# Antibody variants against a bacterial four helix bundle protein

Target sequence: MSNFRNLQIWQKSMTLTTNIYIATKNFPKEEIFTLTSQIRRSSISIPSNIAEGFGRDSNKEYLRFLNVSIASLFELQTQLEIGKNIEYLTELEFNKIYEDTRELERMLVSFIKKIKERD

Starting antibody Fv, with each chain numbered sequentially: VH: EVQLVQSGAEVKKPGSSVKVSCKASGGTFRYYAFSWVRQAPGQGLEWMGAINPTFGSANYAQKFQGRVTITADESTSTAYMELSSLRSEDTAVYYCARSAGLSSWLEYWGQGTLVTVSS VL: NFMLTQPHSVSESPGKTVTISCTRSSGDIEYSTVQWYQQRPGSAPTTVIYEGTFRPSGVPDRFSGSIDSSSNSASLTISGLKTEDEADYYCQSADYSDEIIIFGGGTKLTVL

All structures and outcomes here are computed predictions, not experimental measurements.

## 1. Heavy-chain N52->T

Problem: Tell me what heavy-chain N52->T does to predicted affinity for the target.

Solution: It raises it. In CDR-H2, asparagine grazes target Q11 and T15, whereas threonine grazes only Q11. No new contact explains the gain, though a branched, less polar side chain may suit this spot. This variant becomes the baseline.

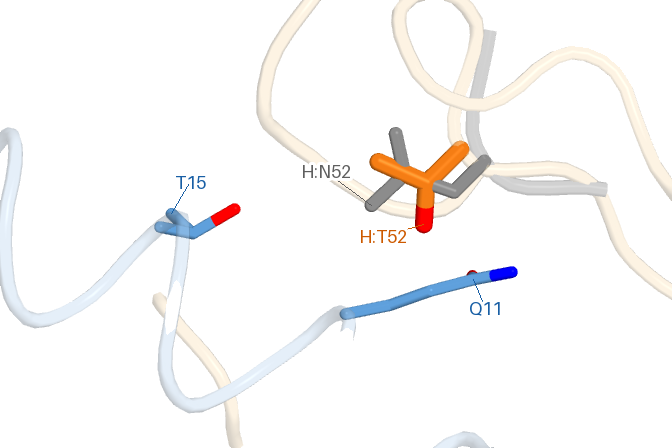
Heavy-chain N52->T, with the old side chain in gray, the new one in orange, and target Q11 and T15 in blue. These views use one predicted model apiece and draw its polar contacts as dashes; a bond that most other predictions lack is treated as absent in the text.

## 2. Light-chain Y31->D

Problem: Does the light-chain Y31->D variant weaken or strengthen the modelled association with the target?

Solution: It strengthens it. The CDR-L1 tyrosine lightly touches target R106 and S110, while aspartate lightly touches R106 and K113. A negative charge plausibly complements these positive neighbors, although no salt bridge appears. The mutation joins the baseline.

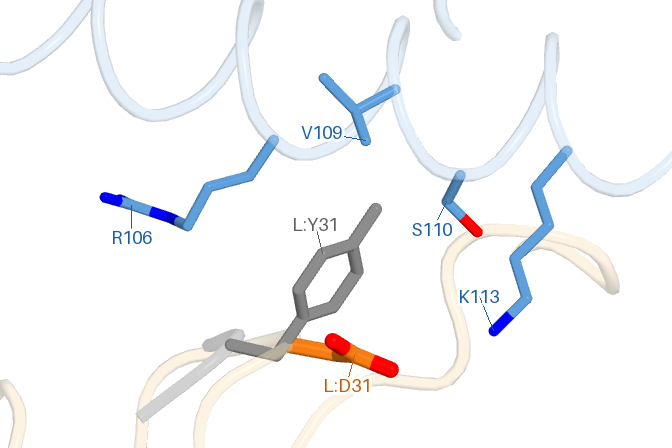
Light-chain Y31->D beside target R106, V109, S110 and K113.

## 3. Heavy-chain L102->G

Problem: Evaluate heavy-chain L102->G: is the predicted binder better, worse, or equivalent?

Solution: Far worse. This CDR-H3 leucine rests against target K12, T15, L16 and D100, and its backbone hydrogen-bonds to K12 and D100. With glycine, the antibody cannot be placed reliably on the target. Removing the side chain probably sacrifices packing and loosens the loop. The baseline keeps leucine.

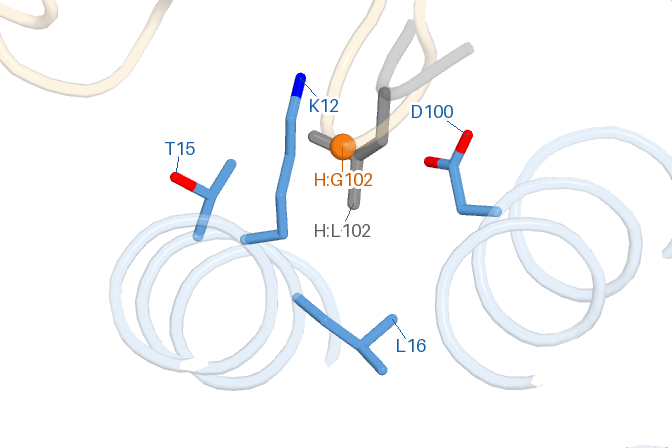
Heavy-chain L102->G with target K12, T15, L16 and D100.

## 4. Light-chain T33->Y

Problem: True or false: light-chain T33->Y would boost predicted affinity.

Solution: False; predicted affinity goes down. Threonine in CDR-L1 only brushes target R106. Tyrosine lies against R106 and hydrogen-bonds to target E99, so the contacts alone do not explain the loss. The large ring may be awkward to accommodate. Threonine stays.

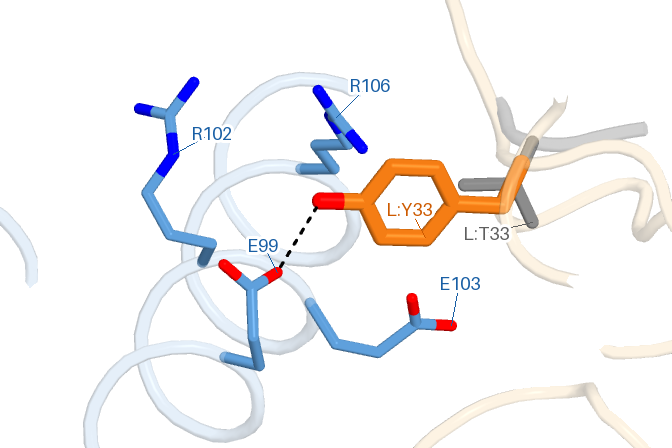
Light-chain T33->Y near target E99, R102, E103 and R106.

## 5. Heavy-chain S57->T

Problem: Tell me what heavy-chain S57->T does to computed affinity.

Solution: It leaves it about unchanged. Either residue at this CDR-H2 position hydrogen-bonds to target N6, consistent with their shared hydroxyl group. Elsewhere, light-chain D98 loses its salt bridge to target K114, with no evident net cost. The baseline retains serine.

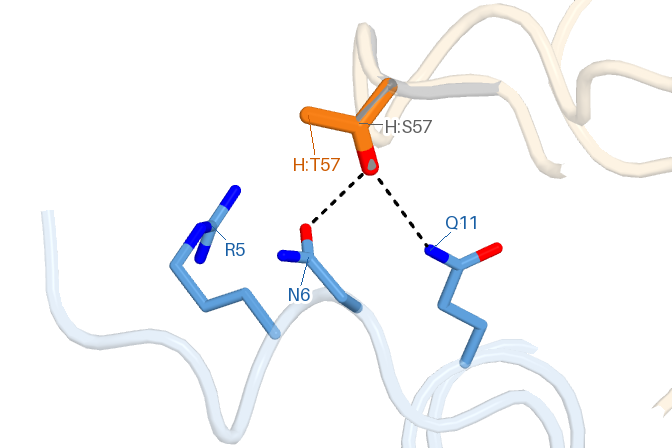
Heavy-chain S57->T alongside target R5, N6 and Q11.

## 6. Heavy-chain N59->Y

Problem: Does the heavy-chain N59->Y variant weaken or strengthen the predicted association?

Solution: It does neither appreciably. Asparagine in CDR-H2 just reaches target Q8, while tyrosine both presses against it and hydrogen-bonds to it. The new interaction may merely repay the cost of taking polar groups out of water. The mutation is not carried forward.

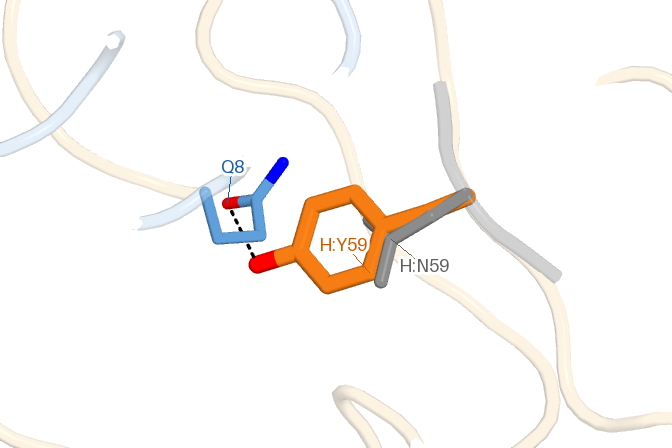
Heavy-chain N59->Y next to target Q8.

## 7. Heavy-chain S104->R

Problem: Evaluate heavy-chain S104->R: better, worse, or equivalent as a modelled binder?

Solution: Far worse. The small CDR-H3 serine skims target E103. Arginine forms a salt bridge with E103 but also brings its positive charge close to target K12. Meanwhile, light-chain D98 loses its salt bridge to target K114, and light-chain E99 loses its hydrogen bond to the backbone of target Q8. Repulsion and added bulk likely outweigh the new pairing. Serine stays.

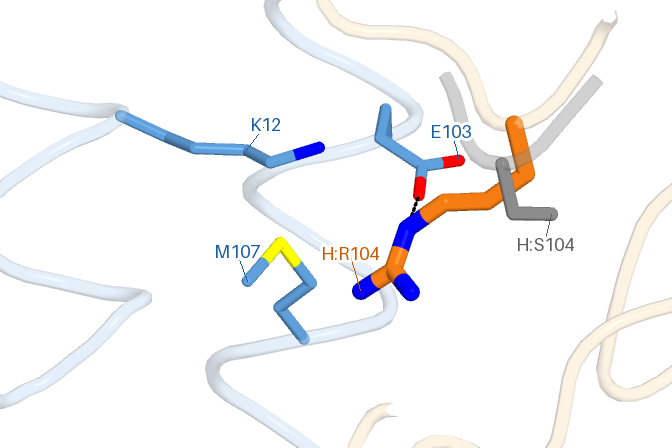
Heavy-chain S104->R among target K12, E103 and M107.

## 8. Heavy-chain L102->R

Problem: True or false: heavy-chain L102->R would boost computed affinity.

Solution: False; computed affinity falls sharply. Leucine fits against target K12, T15, L16 and D100, with backbone hydrogen bonds to K12 and D100. The arginine variant has no dependable bound arrangement, so its contacts are unknown. Although arginine could in principle pair with D100, it is probably a poor substitute for compact nonpolar packing beside K12. The baseline is unchanged.

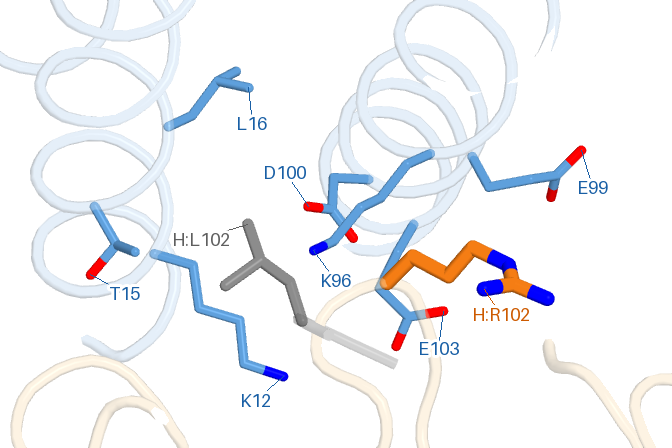
Heavy-chain L102->R, overlaid on the baseline pose, with target residues including K12, T15, L16 and D100.

## 9. Heavy-chain T52->I

Problem: Tell me what heavy-chain T52->I does to expected affinity.

Solution: It raises it. Threonine grazes only target Q11, whereas isoleucine extends this light CDR-H2 contact to Q8 and K12. It keeps the branched shape but is longer and nonpolar, which may suit the carbon-rich stems of those target side chains. Isoleucine enters the baseline, alongside light-chain D31.

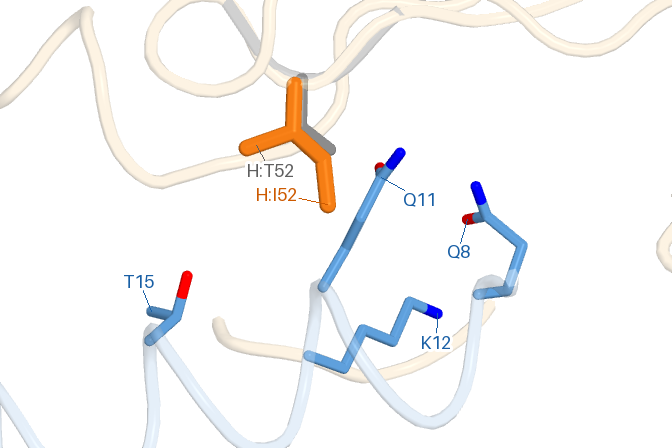
Heavy-chain T52->I with target Q8, Q11, K12 and T15.

## 10. Light-chain S97->E

Problem: Does the light-chain S97->E variant weaken or strengthen the computed association?

Solution: Neither, to any clear degree. The CDR-L3 serine sits against target K114 and makes backbone hydrogen bonds to S110 and K114. Glutamate keeps the packing but loses those bonds. Attraction to the lysine may compensate, though no salt bridge forms. The baseline keeps serine.

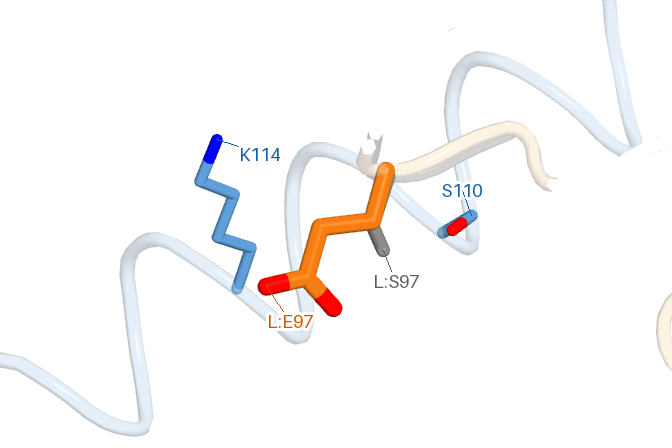
Light-chain S97->E beside target S110 and K114.

## 11. Heavy-chain I52->V

Problem: Evaluate heavy-chain I52->V: is the predicted binder better, worse, or equivalent?

Solution: Worse. Valine, one carbon shorter, still brushes target Q11 but gives up isoleucine's light contacts with Q8 and K12. Since both residues are branched and nonpolar, reach seems to matter at this CDR-H2 position. Isoleucine stays.

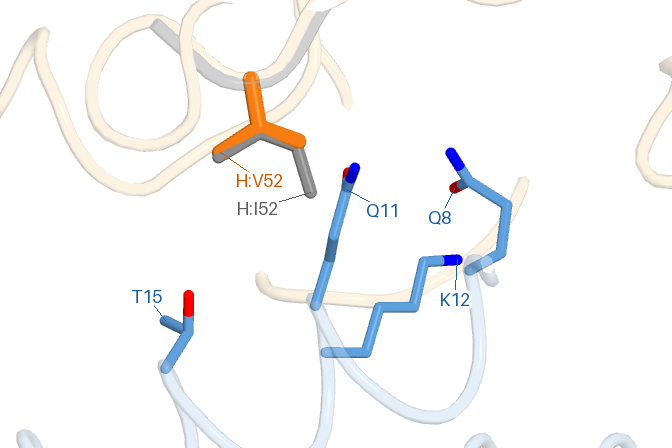
Heavy-chain I52->V near target Q8, Q11, K12 and T15.

## 12. Heavy-chain F55->Y

Problem: True or false: heavy-chain F55->Y would boost modelled affinity.

Solution: False; modelled affinity stays roughly level. Both CDR-H2 rings lie against target W10, Q11 and M14. Tyrosine adds hydrogen bonds to the backbone of Q11 and T15 and to the T15 side chain, without clear benefit. The shared aromatic packing probably matters more. Phenylalanine remains in the baseline.

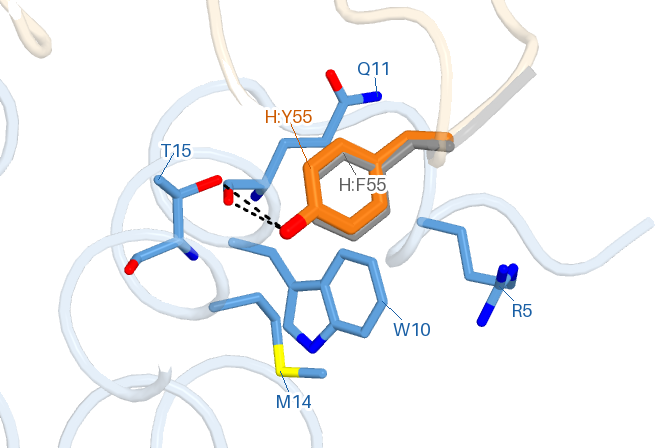
Heavy-chain F55->Y with target R5, W10, Q11, M14 and T15.

## 13. Heavy-chain S103->T

Problem: Tell me what heavy-chain S103->T does to predicted affinity.

Solution: It lowers it greatly. Serine in CDR-H3 makes only glancing contact with target K12 and E103, yet with threonine the modelled complex becomes unreliable. Such slight contacts do not explain so large a loss. The extra methyl group may crowd or reshape the loop that presents heavy-chain L102. Serine is retained.

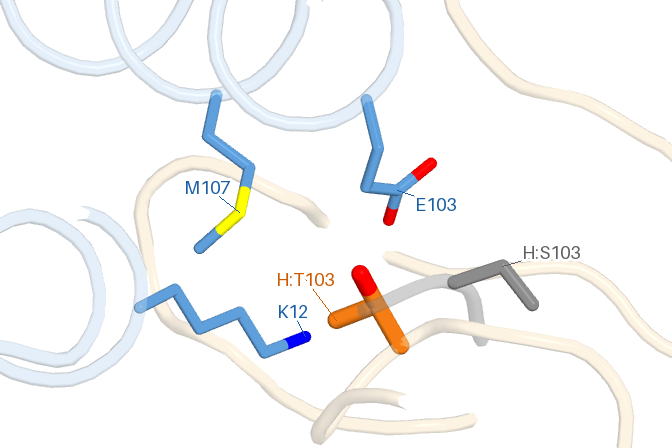
Heavy-chain S103->T, overlaid on the baseline pose, with target K12, E103 and M107.

## 14. Light-chain E99->W

Problem: Does the light-chain E99->W variant weaken or strengthen the predicted association?

Solution: It does neither noticeably. The CDR-L3 glutamate rests on target Q8 and hydrogen-bonds to its backbone. Tryptophan trades that bond for broader packing across Q8, K12 and M107.

Elsewhere, heavy-chain I52 settles against target K12 and light-chain S97 against target S110. However, light-chain Y96 loses its packing with S110, and light-chain S97 loses its backbone hydrogen bond to target K114. Gains and losses appear to cancel, and the baseline keeps glutamate.

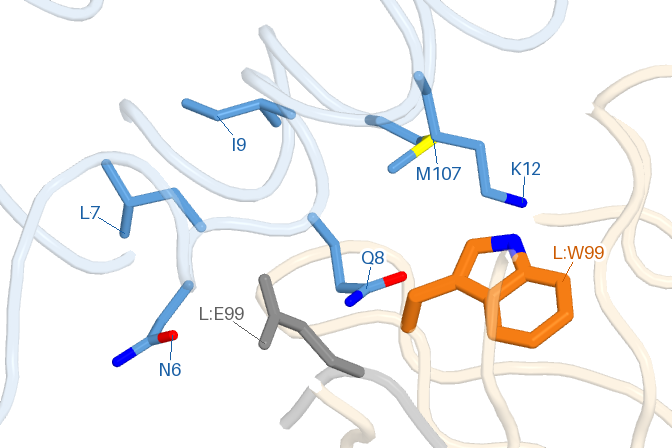
Light-chain E99->W with target residues including Q8, K12 and M107.

## The resulting design

The best design overall is variant 9, which carries heavy-chain N52->I + light-chain Y31->D. It is predicted to bind far better than the start, and its interface is modelled with confidence.

Final sequence: VH: EVQLVQSGAEVKKPGSSVKVSCKASGGTFRYYAFSWVRQAPGQGLEWMGAIIPTFGSANYAQKFQGRVTITADESTSTAYMELSSLRSEDTAVYYCARSAGLSSWLEYWGQGTLVTVSS VL: NFMLTQPHSVSESPGKTVTISCTRSSGDIEDSTVQWYQQRPGSAPTTVIYEGTFRPSGVPDRFSGSIDSSSNSASLTISGLKTEDEADYYCQSADYSDEIIIFGGGTKLTVL

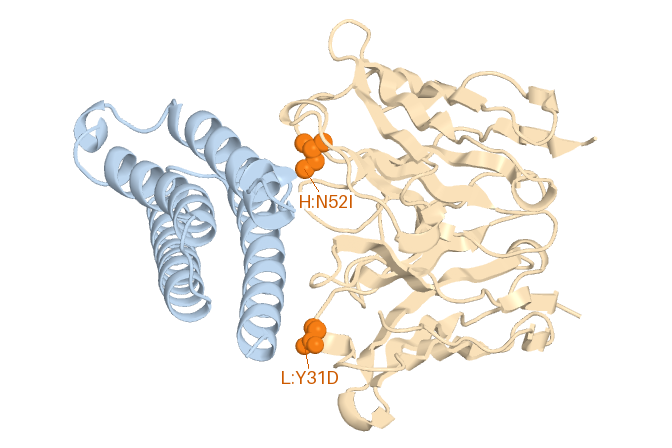
The whole final complex, with the target in pale blue, the antibody in pale orange, and heavy-chain I52 and light-chain D31 as orange spheres.

## What this target wants from a binder

The predictions favor leucine at heavy-chain 102, against target K12, T15, L16 and D100, followed by small serines at 103 and 104. They also favor an aromatic ring at heavy-chain 55, over target W10, Q11 and M14, where phenylalanine and tyrosine serve about equally. Light-chain Y96, which no variant tests, covers target E103, R106, M107 and S110 and hydrogen-bonds to E103 and R106. Heavy-chain Y31, Y32 and S57 and light-chain S97 and E99 supply further hydrogen bonds.

The predicted gains come from positions that touch the target only lightly. Heavy-chain 52 does best with isoleucine, nonpolar and long enough to reach target Q8 and K12. Light-chain 31 prefers aspartate to tyrosine near the positive target R106 and K113.

The predictions argue against glycine or arginine at heavy-chain 102, threonine at heavy-chain 103, arginine at heavy-chain 104 and, less severely, tyrosine at light-chain 33. Extra contacts alone do not reliably raise predicted affinity, so the favored approach is to preserve this stretch of CDR-H3 and match side-chain size and charge to the surrounding target surface.